A Nanobody Against a TusA Family Sulfurtransferase

A leucine in a helix of the target, close to a strand and surrounded by both polar and nonpolar neighbors, marked the site for this design. The target was a sulfurtransferase TusA family protein from Paracoccaceae, possibly a single domain of it, and the binder was a nanobody. All structures here were modeled, and every binding effect is a prediction drawn from them.

Target sequence: MLYDHHLDVKGALCPIPVIKAKKVLAKMSNGQRLLVETSDPVAQLDIPHMCQQFGFTLLEVEEVGGGHTFLVQK

Starting nanobody: QVQLQESGGGLVQAGGSLRLSCAASGTFESLVFAGWYRQAPGKERELVASINSNDLTFYADSVKGRFTISRDNAKNTVYLQMNSLKPEDTAVYYCAVLVLSKDGRTIFYLYWGQGTQVTVSS

The predicted pose of the binder on its target:
């Protein structure tokens, strides 16, 4: 899927991926999409949890190279 | 809607074992991954173990070698086998599942169980 913004947090551990994703999403326009690249296994639940808490839509979850990518729509 | 039924908690002596179950029911396309979080009084909720649709597992360092996560896809149920329990394992354990919606859009939703108490006495 296409995305408007990209955040690479591979190598970062909890809580850094969520903290950085929140900062990027706060500055985005509604309807824009952020691709988040993670390697921390905790992100598998932490990113979806963030989406639930803030009302973002989780459009994709893909396993890539031992980590996961998330496509989040504001 | 998706509902989670947790069971298997309780009081156990240190060194004992418990098996937690989390059964997902309702309308969804597939269960993408599941995990168990725990929260002790006055502490933050922490991920204990997780399993994805390819049976790839993760364990917190504090439980490695003692806890085993598994799943039964036919029953949409996730299990946490907890062996060699310690007083510091005392917490409310929450099941969490990420599902793929059954509508025409590929949207992922996170659901949480209501929690089950595990108490390990010394």
């Amino acid at each position: 899927m296409l995305y408007d913004h990209h955040l690479d947090v591979k190598g970062a551990l909890c809580p850094i991926p969520v903290i950085k994703a929140k900062k990027v999403l706060a500055k985005m326009s509604n309807g824009q999409r952020l691709l988040v690249e993670t390697s921390d296994p905790v992100a598998q639940l932490d990113i979806p949890h963030m989406c639930q808490q803030f009302g973002f839509t989780l459009l994709e979850v893909e396993e890539v190279g031992g980590g996961h990518t998330f496509l989040v729509q504001k | 809607q998706v509902q989670l039924q947790e069971s298997g908690g309780g009081l156990v002596q240190a060194g004992g074992s418990l098996r937690l179950s989390c059964a997902a029911s309702g309308t969804f396309e597939s269960l993408v991954f599941a995990g168990w979080y725990r929260q002790a009084p006055g502490k933050e909720r922490e991920l204990v173990a997780s399993i994805n649709s390819n049976d790839l597992t993760f364990y917190a360092d504090s439980v490695k070698g003692r806890f085993t996560i598994s799943r039964d896809n036919a029953k949409n149920t996730v299990y946490l086998q907890m062996n060699s329990l310690k007083p510091e394992d005392t917490a409310v354990y929450y099941c969490a599942v990420l599902v793929l919606s059954k509508d025409g859009r590929t949207i992922f939703y996170l659901y949480w169980g209501q929690g089950t108490q595990v108490t390990v006495s010394s």

Residues are numbered sequentially along each chain, without an antibody numbering scheme. The helical leucine, target Leu45, initially lay against nanobody Phe33 of CDR1 and Tyr37 of the framework. CDR2 reached target Pro41, Val42 and Glu63, while CDR3 spanned the helical residues Pro48, His49 and Gln52 and the strand from Thr57 to Val61. Each trial made replacements in the nanobody, starting from the best design so far, called the incumbent.

The first trial was Thr106→Phe/Ile107→Tyr, and this variant's predicted association with the target was weaker than the incumbent's. In CDR3, Thr106 had only grazed target Met1, Leu58 and Leu59, while Ile107 rested on target Thr57. The variant could not be placed reliably on the target. Two adjacent rings may have been too bulky beside the strand, but neither was tested alone. The starting design remained the incumbent.

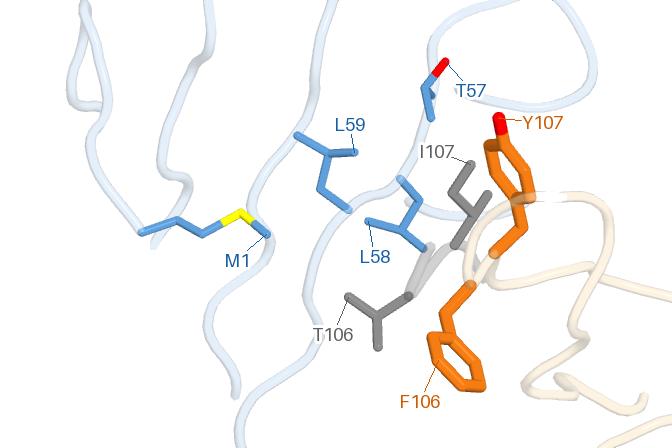
Ile107→Tyr and Thr106→Phe near target Met1, Thr57, Leu58 and Leu59, with old side chains in gray, new ones in orange and target residues in blue. In every panel, a dashed line is a polar contact in that particular model; only those that persist from model to model count as bonds in the text.

As for Gly35→Asn/Leu98→Ser/Phe108→Trp/Leu110→Phe, the nanobody ended up with far worse predicted binding. Gly35 of CDR1 had scarcely reached target Leu45, but the other three were central CDR3 contacts. Leu98 lay against target Pro48 and Leu58. Phe108 covered the target strand from Leu58 to Val61 and formed a backbone-to-backbone hydrogen bond with Leu58. Leu110 met target Pro48 and His49, and its backbone hydrogen-bonded to Gln52. With so much changed and no dependable model of the complex, the loss could not be assigned to one replacement. The set was discarded.

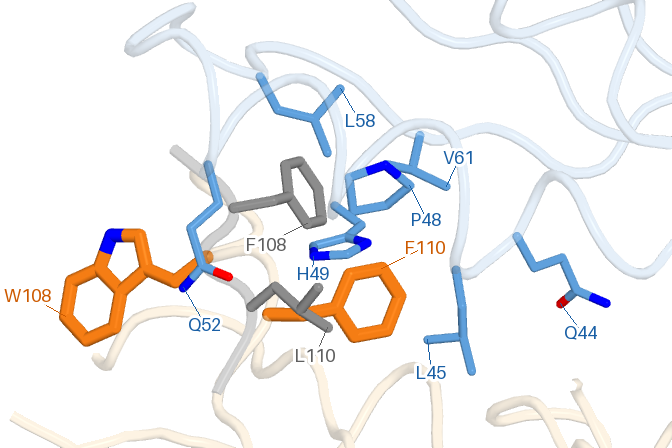
Leu110→Phe and Phe108→Trp, with the variant laid onto the earlier pose, near target Pro48, His49, Gln52, Leu58 and Val61.

The Phe33→Trp variant was expected to bind more weakly than the incumbent. Phe33 had packed against target Gln44 and Leu45, whereas tryptophan left the binding arrangement uncertain. Its larger, fused ring system probably needed more room than the helix allowed, and phenylalanine stayed.

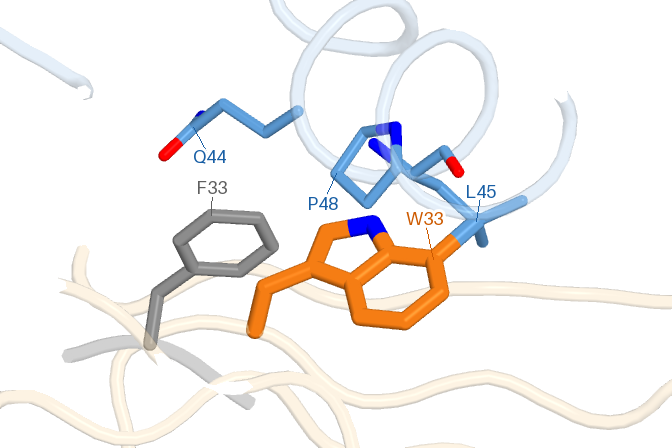
Phe33→Trp beside target Gln44, Leu45 and Pro48.

The next trial assessed Phe33→Thr/Phe108→Tyr, whose predicted binding was far stronger than the incumbent's. Thr33 kept the packing on target Leu45 but gave up that on Gln44. Tyr108 preserved the strand contacts of phenylalanine, including the backbone hydrogen bond to target Leu58. These contacts did not explain so large a gain. A smaller residue at 33 may have eased crowding, or the hydroxyl at 108 may have suited a partly exposed position. Both replacements entered the new incumbent.

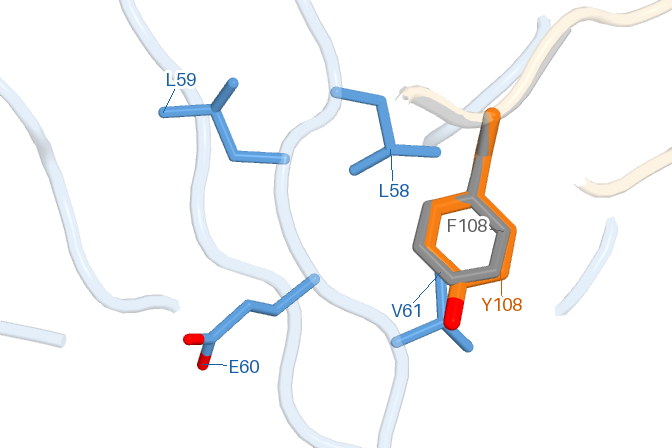
Phe108→Tyr against target Leu58, Leu59, Glu60 and Val61.

In silico, Phe58→Tyr raised affinity for the target. Both versions of this CDR2 residue packed on target Pro41 and Val42, a nonpolar patch well suited to an aromatic face. No new contact accounted for the improvement, although tyrosine offers the same ring with a tip more compatible with water. This variant became the incumbent.

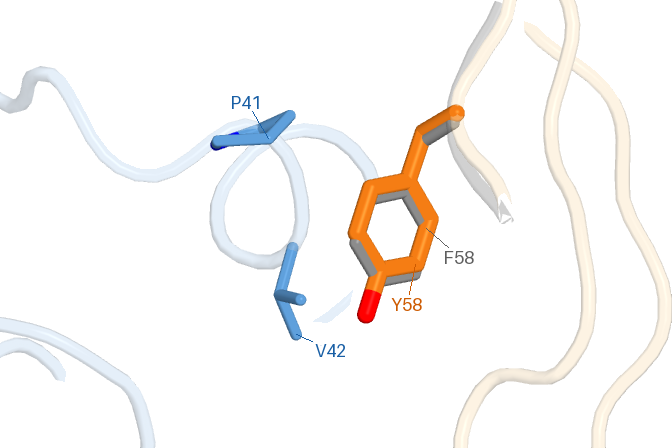
Phe58→Tyr against target Pro41 and Val42.

With Tyr108→Ser/Leu110→Phe, the nanobody was predicted to hold the target far less firmly. Tyr108 had covered the target strand and Leu110 the adjoining helix, and no credible pose emerged without them. Serine has very little surface to offer in place of a ring, which made it a plausible cause, though this pair could not separate the two effects. Neither was retained.

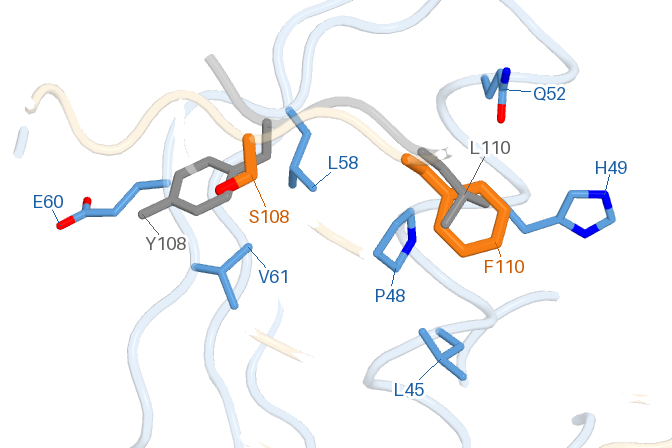
Leu110→Phe and Tyr108→Ser near target Pro48, His49, Gln52, Leu58 and Val61.

In the Asn52→Thr variant, computed binding was about as strong as in the incumbent. Asn52 of CDR2 had made only glancing contact with target Gln44, Glu63 and His68, and threonine merely brushed Gln44 and His68. Exchanging one small polar residue for another apparently mattered little when neither was closely engaged. The incumbent kept asparagine.

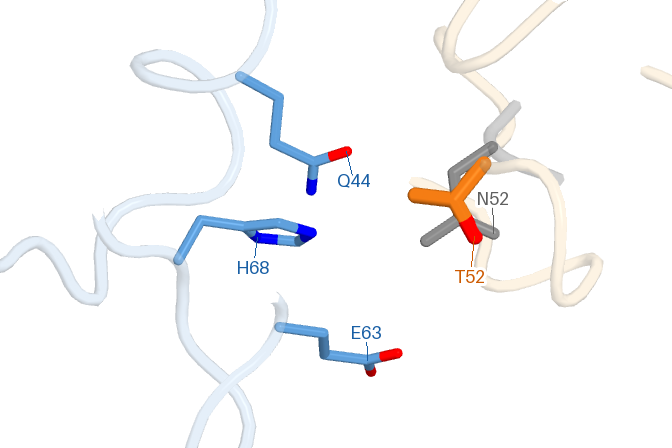
Asn52→Thr near target Gln44, Glu63 and His68.

As for Gly35→Leu/Asn52→Leu/Leu98→Tyr/Tyr108→Phe, predicted binding ended up far worse, and the complex could not be modeled with confidence. Phenylalanine at 108 had already proved able to make the strand contacts. The other replacements added bulk near target Leu45, put a hydrophobic group beside polar Gln44 and Glu63, and introduced a ring where Leu98 had met target Pro48. Any of these might have disturbed the fit, and all were dropped.

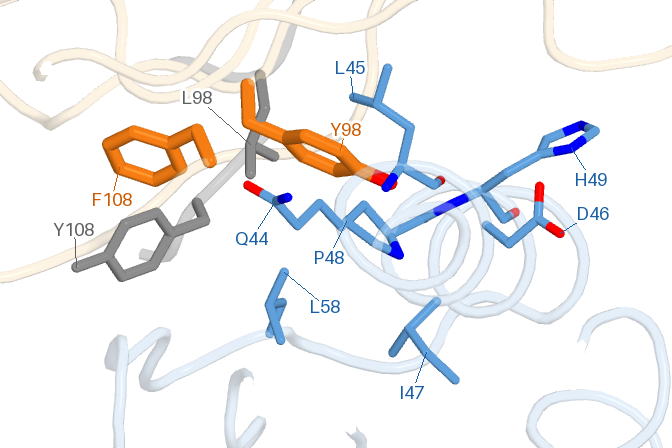
Leu98→Tyr and Tyr108→Phe, with the variant laid onto the earlier pose, near target Gln44, Leu45, Pro48 and Leu58.

The Ala96→Ile/Thr106→Pro/Tyr108→Leu/Leu110→Ser variant was expected to bind far more weakly than the incumbent. Ile96 packed on target Leu45, which alanine had hardly reached, but the nanobody adopted a different pose. None of the other three new CDR3 residues maintained contact with the target. A local gain evidently could not offset losing the hold of positions 108 and 110 on strand and helix, and the incumbent stood.

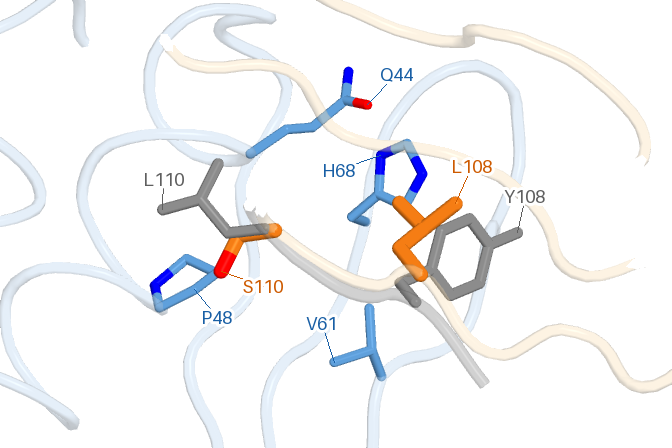
Tyr108→Leu and Leu110→Ser, with the old nanobody laid onto the new pose, near target Gln44, Pro48, Val61 and His68.

Another trial examined Tyr58→Met/Leu110→Lys, for which modeled binding was far weaker than the incumbent's. Methionine removed the ring lying on target Pro41 and Val42, while lysine brought a charge to where leucine had packed on target Pro48 and His49. Both changes could have spoiled nonpolar packing, but no trustworthy structure was available to show it. The pair was rejected.

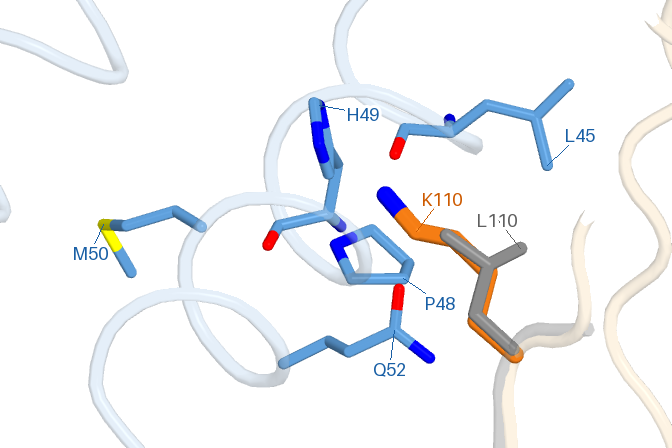
Leu110→Lys, with the variant laid onto the earlier pose, near target Leu45, Pro48, His49 and Gln52.

In silico, Tyr58→Lys/Tyr108→Val lowered affinity sharply. The nanobody lost both the ring over target Pro41 and Val42 and the ring along the target strand, and its placement became uncertain. A flexible, charged chain and a short, branched one were presumably poor substitutes for these flat surfaces. Both tyrosines stayed.

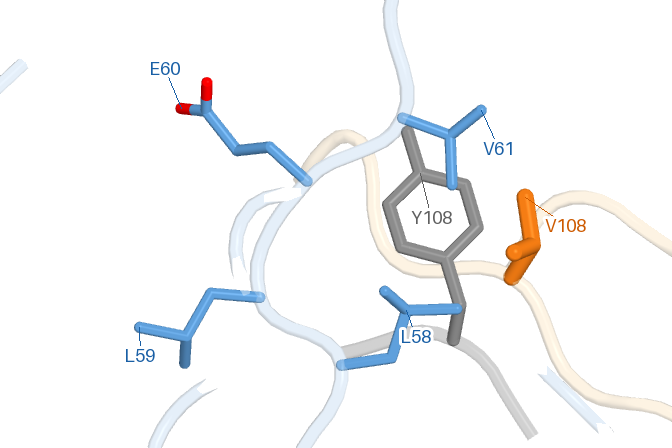
Tyr108→Val beside target Leu58, Leu59, Glu60 and Val61.

With Tyr108→Met/Leu110→Tyr, the predicted grip on the target was far less firm. Met108 packed only on target Val61 and lacked the backbone bond to Leu58, while Tyr110 retained only target Pro48. Nanobody Ile107 left target Thr57, and framework Trp112 lost its hydrogen bond to target Gln52. A new hydrogen bond from nanobody Thr33 to target Gln44 apparently did little to compensate for this loosening of CDR3. The incumbent was unchanged.

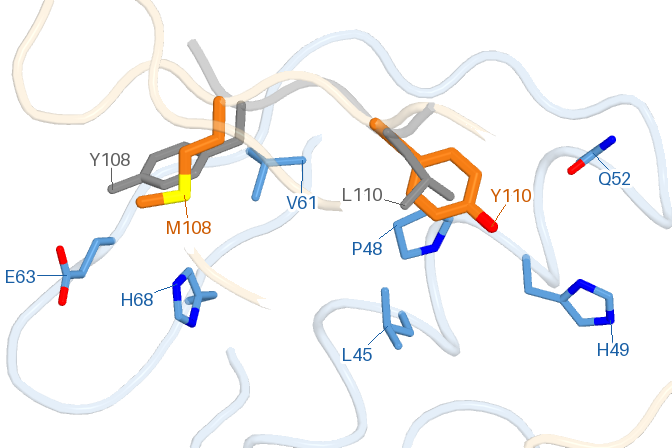
Leu110→Tyr and Tyr108→Met, with the old nanobody laid onto the new pose, near target Pro48, His49, Gln52 and Val61.

In the Tyr108→Val variant, predicted binding was far weaker than in the incumbent. Valine preserved both the backbone hydrogen bond and the packing with target Leu58, but failed to reach Leu59, Glu60 and Val61. This single replacement indicated that backbone pairing was insufficient without a side chain extending along the strand. Tyrosine was kept.

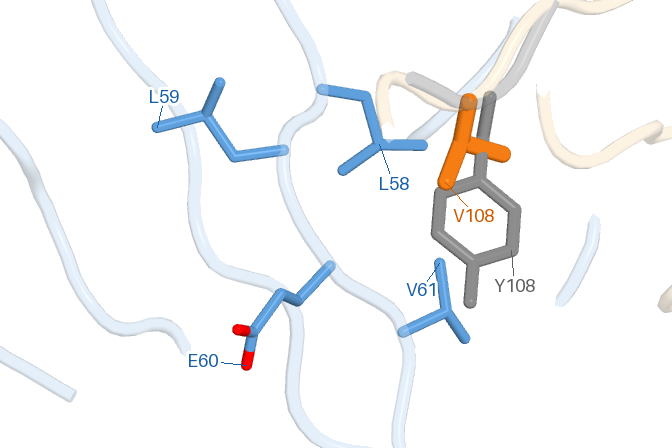
Tyr108→Val alongside the target strand from Leu58 to Val61.

As for Leu98→Phe, the nanobody ended up binding far worse in the prediction. Leucine had packed on target Pro48, whereas the ring also reached Leu58 and Val61, and nanobody Thr33 gained packing and a hydrogen bond with target Gln44. However, nanobody Ile107 lost target Thr57, and Tyr108 lost its backbone bond to target Leu58. The larger side chain seemed to wedge CDR3 away from the strand, so its added contacts came at a high price. Leucine remained.

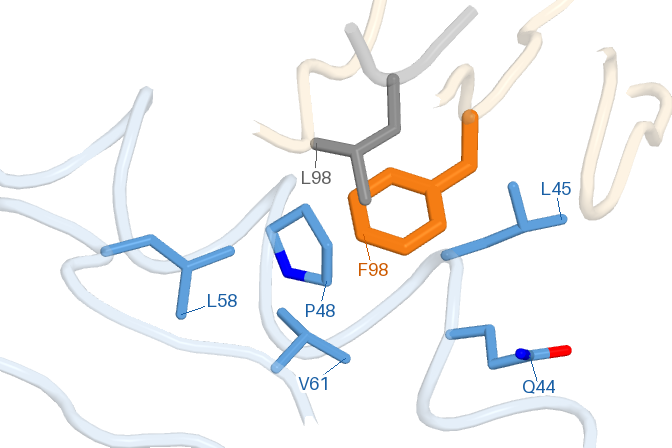
Leu98→Phe among target Gln44, Leu45, Pro48, Leu58 and Val61.

The Asn54→Lys/Leu110→Phe variant was expected to bind on par with the incumbent. In CDR2, a salt bridge from Lys54 replaced the asparagine's hydrogen bond to target Glu63. Phe110 packed on target Leu45, Pro48, His49 and Gln52, but the hydrogen bonds to Gln52 from its backbone and from nanobody Trp112 disappeared. Gains and losses may have canceled. The result also suggested that Phe110 alone did not explain the large losses in earlier combinations. The pair was not adopted.

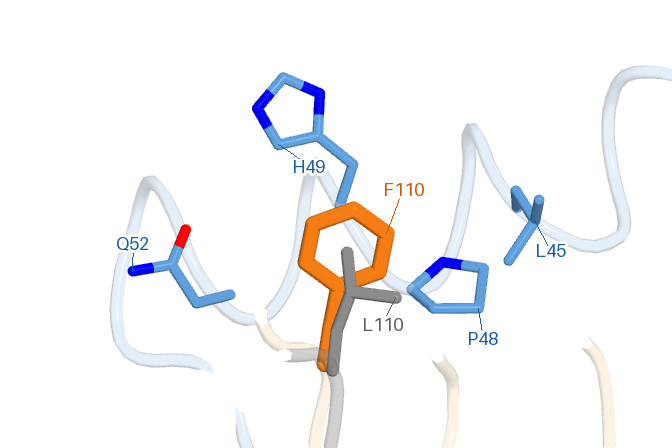
Leu110→Phe against target Leu45, Pro48, His49 and Gln52.

The following trial assessed Thr33→Ile/Asn52→Thr/Asn54→Arg/Leu56→Ser, and its computed binding was stronger than the incumbent's. Ile33 extended the packing from target Leu45 to Gln44 and His68. Thr52 and Ser56, replacing residues that had scarcely touched target Glu63, both hydrogen-bonded to it, and Thr52 also packed against it. Arg54, despite its complementary charge, only grazed Glu63 and lost the asparagine's hydrogen bond. Elsewhere, nanobody Ser50 gained a hydrogen bond to target Gln44, and Leu98 reached target Val61. Short hydroxyl side chains make good partners for a carboxylate, but Asn52→Thr had been neutral alone, so the credit belonged to the combination. All four replacements were carried forward.

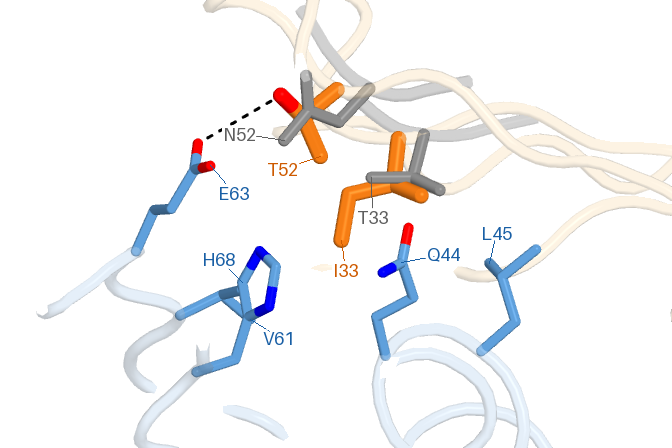
Thr33→Ile and Asn52→Thr near target Gln44, Leu45, Val61, Glu63 and His68.

In silico, Leu110→Trp lowered affinity for the target. Tryptophan packed on target Pro48, His49 and Gln52, but the backbone hydrogen bond to Gln52 was lost. Nanobody Trp112 also lost both its packing on target His49 and its hydrogen bond to Gln52. The bulky ring probably displaced this neighbor from the helix, and leucine was retained.

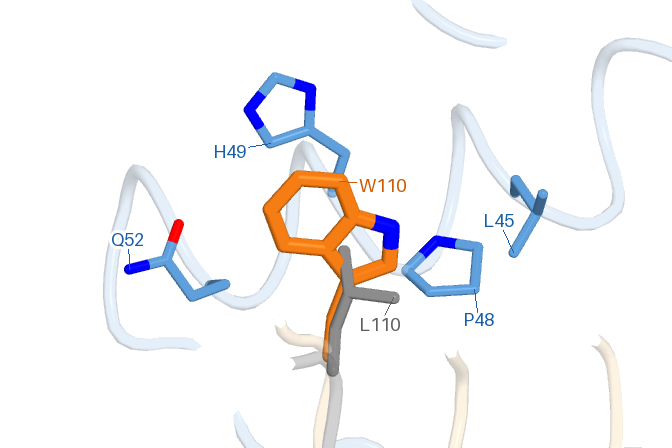
Leu110→Trp against target Leu45, Pro48, His49 and Gln52.

The best design overall therefore carried Phe33→Ile/Asn52→Thr/Asn54→Arg/Leu56→Ser/Phe58→Tyr/Phe108→Tyr. Its interface was modeled with confidence, and its predicted binding was far stronger than that of the starting nanobody.

Final nanobody: QVQLQESGGGLVQAGGSLRLSCAASGTFESLVIAGWYRQAPGKERELVASITSRDSTYYADSVKGRFTISRDNAKNTVYLQMNSLKPEDTAVYYCAVLVLSKDGRTIYYLYWGQGTQVTVSS

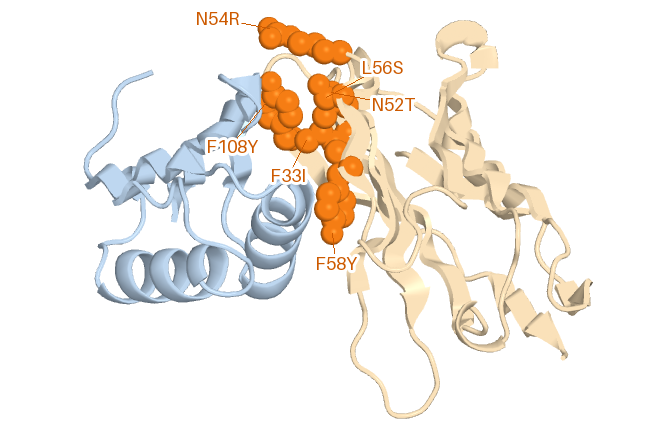
The final complex, with the target in pale blue, the nanobody in pale orange and the side chains that differ from the start as orange spheres.

For this target, the predictions favored a binder that held strand and helix together. On the strand, they favored an aromatic residue at nanobody position 108, tyrosine in the best design, covering target Leu58 to Val61 while pairing with the Leu58 backbone. Ile107 lay alongside on target Thr57. On the helix, they favored leucines at nanobody positions 98 and 110 against target Pro48, leaving room for the hydrogen bonds to target Gln52, and tyrosine at nanobody position 58 over target Pro41 and Val42. The best combination also placed a medium-sized, branched residue at position 33 against target Leu45 and small hydroxyl residues at 52 and 56 around target Glu63. The unchanged framework contributed too, with Tyr37 and Arg45 engaging target Asp46, Leu47 resting on target Val42, and Trp112 meeting target His49 and Gln52.

The predictions disfavored shrinking the ring at 108, placing phenylalanine at 98, and placing tryptophan at 33 or 110. Above all, they argued against extra packing obtained at the expense of the hydrogen bonds to target Leu58 and Gln52.